Target, a bacterial RelE/StbE family mRNA interferase toxin: MKRKIEYSPGYLRDAKKIAKKYPHLKKSYTELLDKLSNNPFNPTLRTHPLKGNLEGKYACSLTYELRVVFKLYDDIVHLLDIGSHDEVY

Starting binder, a nanobody: EVQLVESGGGLVQPGGSLTLSCAASGSIDNILMDAWYRQAPGKKRELVAGIPFWDITNYMDSVKGRFTISRDNAKNSVYLQMNSLRAEDTAVYYCAAIADVGNQFQLYWGQGTLVTVSS

The site is a mostly helical face of the target, where Tyr7, Leu12, Ala15 and Tyr29 offer hydrophobic surface beside the positively charged Arg13, Lys16 and Lys26. All three binder CDR loops reach it. Numbering is sequential along each chain, and mutations are always in the binder. Structures and binding effects alike are computed here, not measured.

The first design puts glutamate in place of Phe53, leucine in place of Ile56 and arginine in place of Phe105. In CDR2, Phe53 covers a target patch including Leu12, Ala15 and Tyr29, and Ile56 meets target Lys26 and Tyr29. In CDR3, Phe105 lies against target Pro9, Gly10 and Arg13. The variant shows a large predicted loss in affinity and has no reliable pose. Burying glutamate in a hydrophobic patch, or bringing two arginines together, could be responsible.

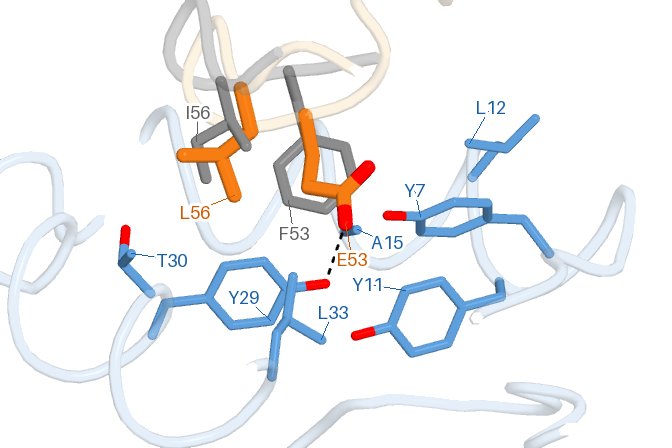
Glutamate in place of Phe53 and leucine in place of Ile56 (old side chains gray, new orange), near target Leu12 and Tyr29 (blue). Here and below, any dashes link polar atoms that lie close in one sampled model; only those that persist from model to model count as bonds in the text.

Next come tyrosine in place of Asn30, isoleucine in place of Leu32 and glycine in place of Asp100. In CDR1, Asn30 hydrogen-bonds to target Lys16 and Leu32 contacts target Leu12 and Arg13, while Asp100 in CDR3 forms a salt bridge with that arginine. Predicted binding deteriorates sharply. No dependable pose emerges, but glycine cannot keep the salt bridge, which may contribute.

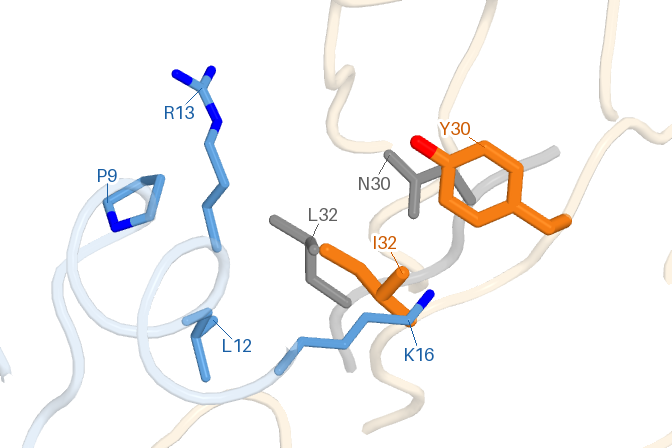
Isoleucine in place of Leu32 and tyrosine in place of Asn30, overlaid on the earlier pose near target Leu12 and Lys16.

Threonine in place of Phe53 and arginine in place of Asp55 alter the ring over the hydrophobic patch and a CDR2 residue grazing target Lys26. The binder is expected to hold less tightly. Its placement is uncertain, though arginine could be repelled by that lysine.

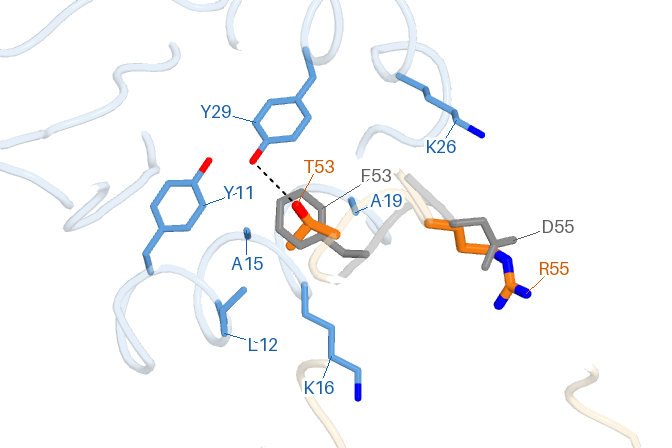
Threonine in place of Phe53 and arginine in place of Asp55, near target Ala15 and Lys26.

Another design has asparagine in place of Leu32, glutamate in place of Asp55 and tryptophan in place of Phe105, beside target Leu12, Lys26 and Pro9 respectively. So edited, the binder is predicted to bind far less strongly. The complex is poorly defined, and a polar amide against target Leu12 is only one possible cause.

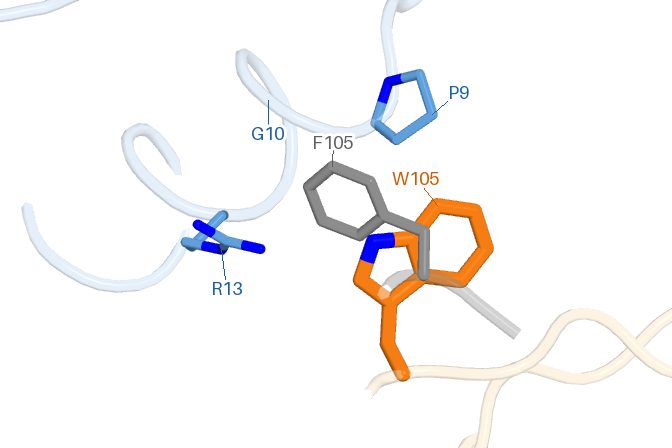
Tryptophan in place of Phe105, overlaid on the earlier pose near target Pro9, Gly10 and Arg13.

Isoleucine in place of Met33 changes a CDR1 contact with target Tyr7 and Leu12. Calculations indicate that this disfavors complex formation, and they yield no trustworthy pose. A branched side chain may fit less easily here than a flexible, unbranched one.

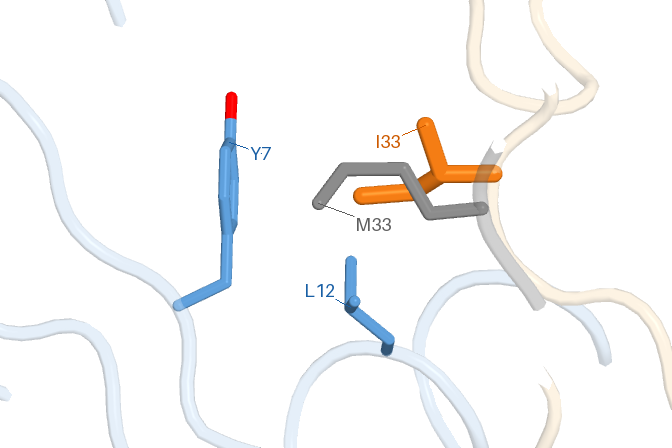
Isoleucine in place of Met33, near target Tyr7 and Leu12.

Valine in place of Pro52 changes a CDR2 residue that only brushes the same target pair. When it is introduced, predicted binding improves greatly, and this design replaces the start as the running best. Val52 and Phe53 now rest against target Tyr7, although Phe53 leaves target Ala19. Binder Asp29 gains a backbone hydrogen bond to target Lys16, and Trp54 bonds to the backbone of target Tyr22. Removing proline's constraint probably lets the loop settle better.

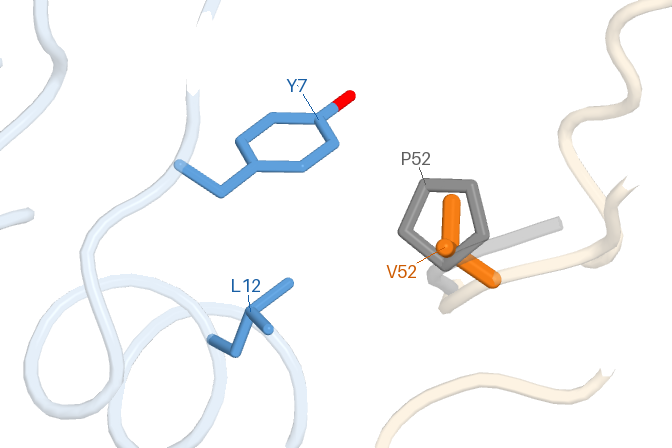
Valine in place of Pro52, near target Tyr7 and Leu12.

The next mutation is tyrosine in place of Trp54. This CDR2 tryptophan fills a pocket of target Ile18, Ala19, Pro23, Leu25, Lys26 and Tyr29, and hydrogen-bonds to the target backbone at Tyr22 and Pro23. Computed affinity drops steeply, with no reliable pose. Among its present neighbors, the position may depend on the larger ring.

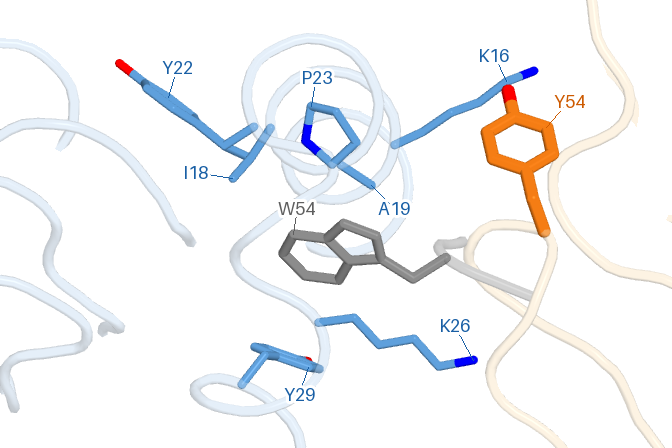
Tyrosine in place of Trp54, overlaid on the earlier pose near target Tyr22, Pro23 and Lys26.

Tyrosine in place of Trp54 is then combined with valine in place of Ile56 and tyrosine in place of Asp100. Ile56 touches target Lys26, Tyr29 and Thr30, and Asp100 pairs with target Arg13. Relative to the running best, modelled binding deteriorates severely, and the pose is again unresolved. The pocket mutation could suffice, and losing the salt bridge may add to it.

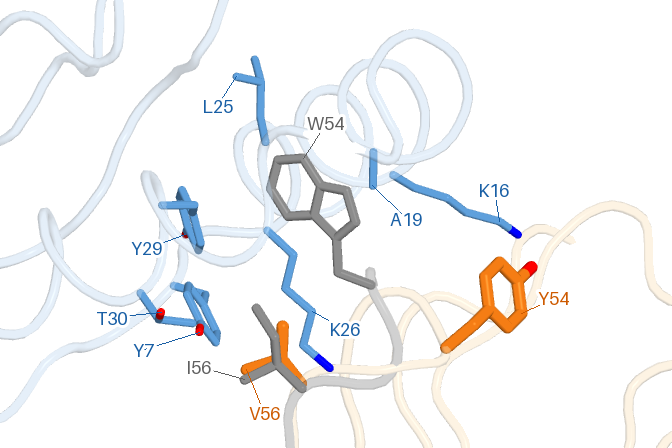
Tyrosine in place of Trp54 and valine in place of Ile56, overlaid on the earlier pose near target Lys26 and Tyr29.

Isoleucine in place of Trp54 offers the same pocket an aliphatic side chain. This is expected to leave the binder holding far less tightly. No firm pose shows why, but isoleucine has neither a broad ring nor a side-chain hydrogen-bond donor.

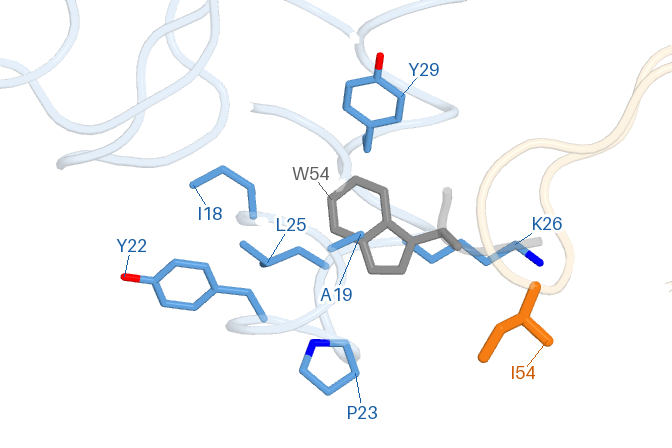
Isoleucine in place of Trp54, overlaid on the earlier pose near target Ile18, Leu25 and Tyr29.

Valine in place of Phe105 shrinks a residue that now rests on target Pro9. With this mutation, the binder is predicted to bind about as strongly, and the running best stays. Valine keeps the proline contact, which apparently needs no aromatic ring.

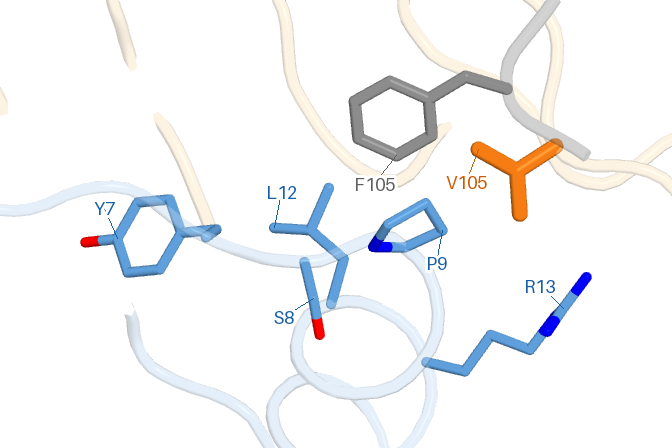
Valine in place of Phe105, near target Pro9 and Arg13.

Lysine in place of Met33 comes with alanine in place of Phe53. Met33 contacts target Leu12, and Phe53 spans target Tyr7, Tyr11, Leu12, Ala15 and Tyr29. Calculations indicate that the pair favors complex formation, and both are carried forward. Lys33 only skims target Leu12 and Ala53 keeps just target Ala15, but binder Val52, Trp54 and Ile56 gain target Leu12, Ile82 and Leu33 respectively. Less bulk may let CDR2 sit closer, though neither mutation can be credited alone.

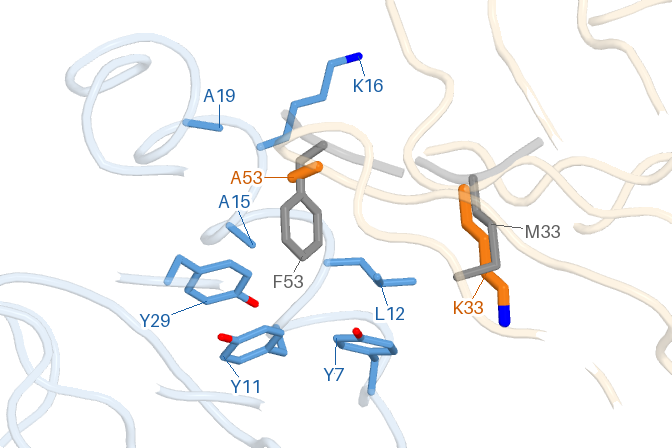
Alanine in place of Phe53 and lysine in place of Met33, near target Leu12 and Ala15.

The following design has serine in place of Asn30, tyrosine in place of Trp54 and leucine in place of Ile98. Trp54 occupies the pocket, while Asn30 and the CDR3 residue Ile98 lightly touch target Lys16 and Leu12 respectively. When these are introduced, predicted binding improves, giving a new running best. Ser30 and Leu98 remain peripheral. Tyr54 fills the pocket, lying against target Tyr22 and hydrogen-bonding to its backbone. Tyrosine may fit now because neighboring position 53 is smaller, but the accompanying mutations could also matter.

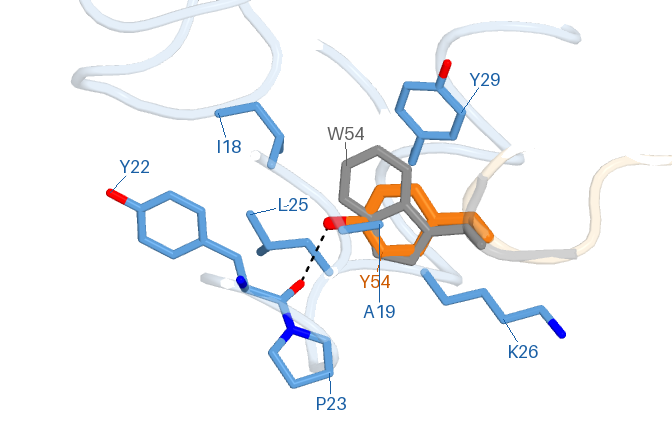
Tyrosine in place of Trp54, near target Ile18, Tyr22 and Tyr29.

Glutamate in place of Ile31 and glutamate in place of Asp100 affect a CDR1 residue with a backbone hydrogen bond to target Lys16 and the partner of target Arg13. The variant shows a large computed loss in affinity. Yet both interactions survive, and Glu31 adds a salt bridge to target Lys16. Tyr54 loses target Ile18, but the contacts do not explain so large a decline.

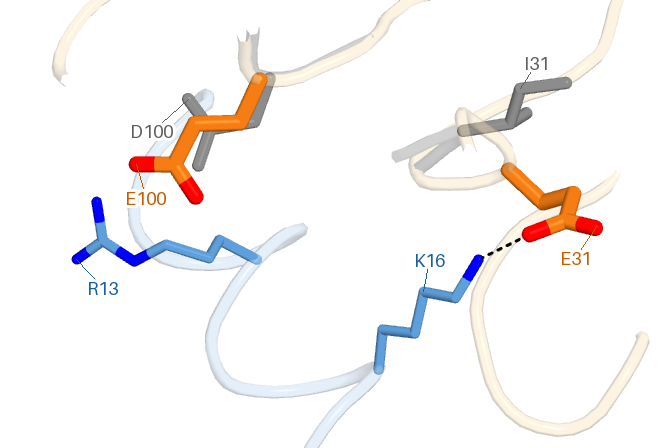
Glutamate in place of both Ile31 and Asp100, near target Lys16 and Arg13.

Valine in place of Ile56, which touches target Tyr29, Thr30 and Leu33, is paired with glutamate in place of the salt-bridging Asp100. Predicted binding persists essentially unchanged, and neither is kept. Val56 gives up target Thr30, while Glu100 holds the bridge. This tolerance points to Glu31 as the likelier problem in the preceding design.

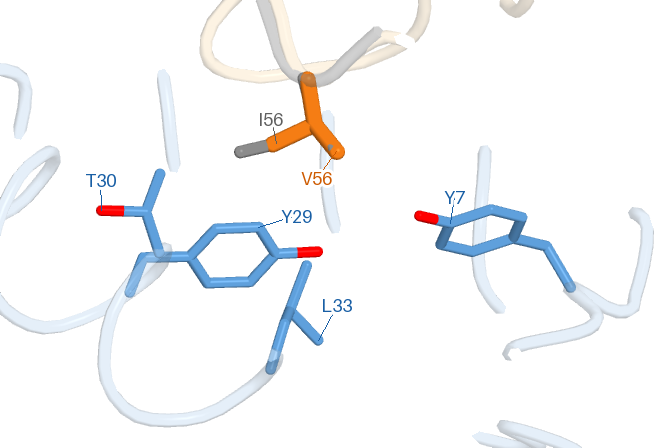
Valine in place of Ile56, near target Tyr29, Thr30 and Leu33.

Next are glutamine in place of Ile28, tryptophan in place of Ile56 and asparagine in place of Phe105. Ile28 in CDR1 grazes target Lys16, Ile56 lies along the target helix bearing Tyr29, and Phe105 contacts target Pro9 and Arg13. The binder is expected to hold much less tightly. Gln28 makes no stable contact, Trp56 trades target Tyr29 for Asp34 and a hydrogen bond to Tyr7, and Asn105 hydrogen-bonds to target Arg13. The new polar contacts may not repay the disturbed hydrophobic packing.

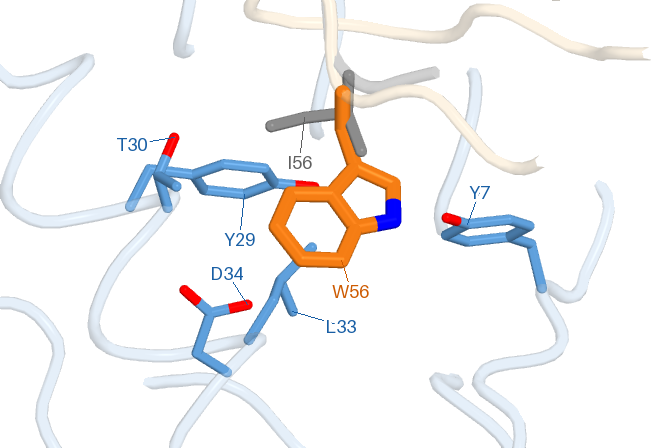
Tryptophan in place of Ile56, near target Tyr7, Leu33 and Asp34.

Valine in place of Ile31, serine in place of Tyr54 and proline in place of Phe105 change residues facing target Lys16, the pocket and target Pro9 respectively. So edited, the binder is predicted to bind far less strongly and cannot be placed reliably. Serine probably leaves the pocket largely empty, and proline may distort CDR3.

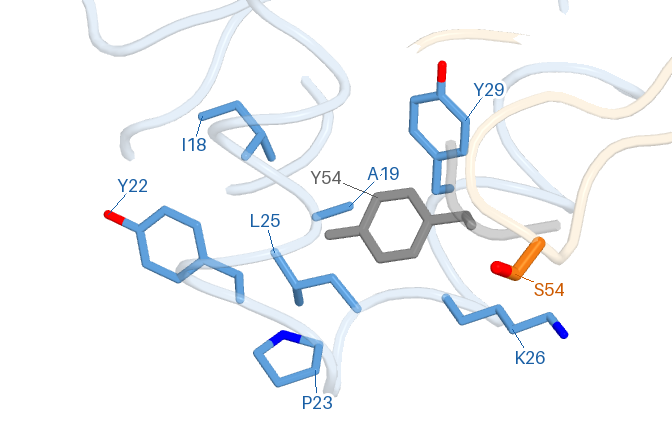
Serine in place of Tyr54, overlaid on the earlier pose near target Tyr22, Leu25 and Tyr29.

Leucine in place of Tyr54 changes only the pocket residue, with its bond to target Tyr22. Calculations indicate that this strongly disfavors complex formation. Leu54 reaches only target Ala19 and Lys26, that bond disappears, and binder Ala53 and Ile56 also lose contacts. An aromatic ring here seems to seat the whole loop.

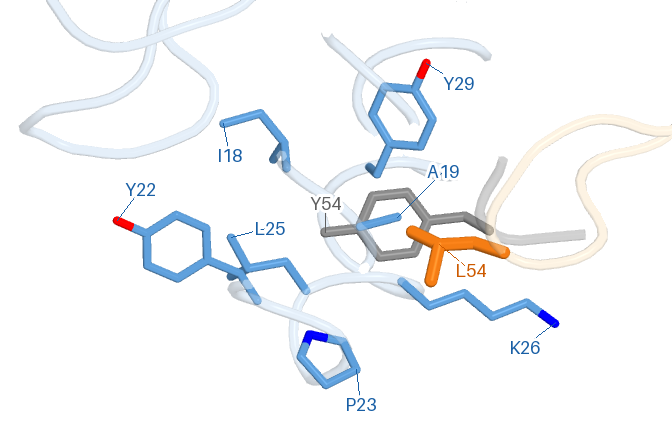
Leucine in place of Tyr54, near target Ala19, Tyr22 and Lys26.

Proline in place of Ile31, phenylalanine in place of Tyr54 and glycine in place of Asp55 alter the hydrogen-bond partners of target Lys16 and Tyr22 and a light contact with target Lys26. When they enter the running best, predicted binding weakens. Phe54 retains most pocket contacts but cannot bond to target Tyr22, and Gly55 makes no lasting contact. Binder positions 29 and 31 lose their backbone bonds to target Lys16, although Ser30 gains one. The missing hydroxyl and the rearranged CDR1 could both contribute.

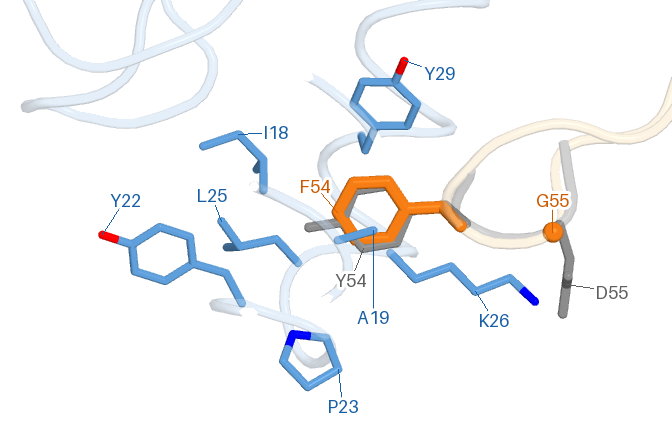
Phenylalanine in place of Tyr54 and glycine in place of Asp55, near target Tyr22 and Lys26.

The best design overall carries Ser30, Lys33, Val52, Ala53, Tyr54 and Leu98. It is predicted to bind far better than the start, with a confidently modelled interface.

Final binder: EVQLVESGGGLVQPGGSLTLSCAASGSIDSILKDAWYRQAPGKKRELVAGIVAYDITNYMDSVKGRFTISRDNAKNSVYLQMNSLRAEDTAVYYCAALADVGNQFQLYWGQGTLVTVSS

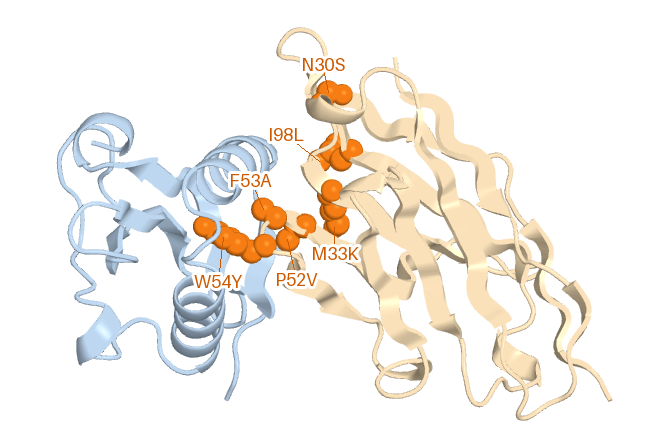
The final complex, with the target pale blue, the binder pale orange and side chains that differ from the start as orange spheres.

The predictions favor a binder anchored through CDR2. Position 54 needs an aromatic ring that can hydrogen-bond to the backbone around target Tyr22, with the choice of tryptophan or tyrosine depending on the surrounding sequence. Valine is preferred to proline at 52, alanine at 53 works together with lysine at 33, and isoleucine or valine at 56 suits target Tyr29 and Leu33.

Around that core, the favored designs keep CDR1 backbone bonds to target Lys16, binder Leu32 against target Leu12, an acidic residue at 100 for target Arg13 and a hydrophobic one at 105 for target Pro9. The predictions argue against nonaromatic residues at 54 and isoleucine at 33, and, less certainly, against replacing Ile31 or enlarging Ile56. An added salt bridge or hydrogen bond does not by itself signal better predicted binding.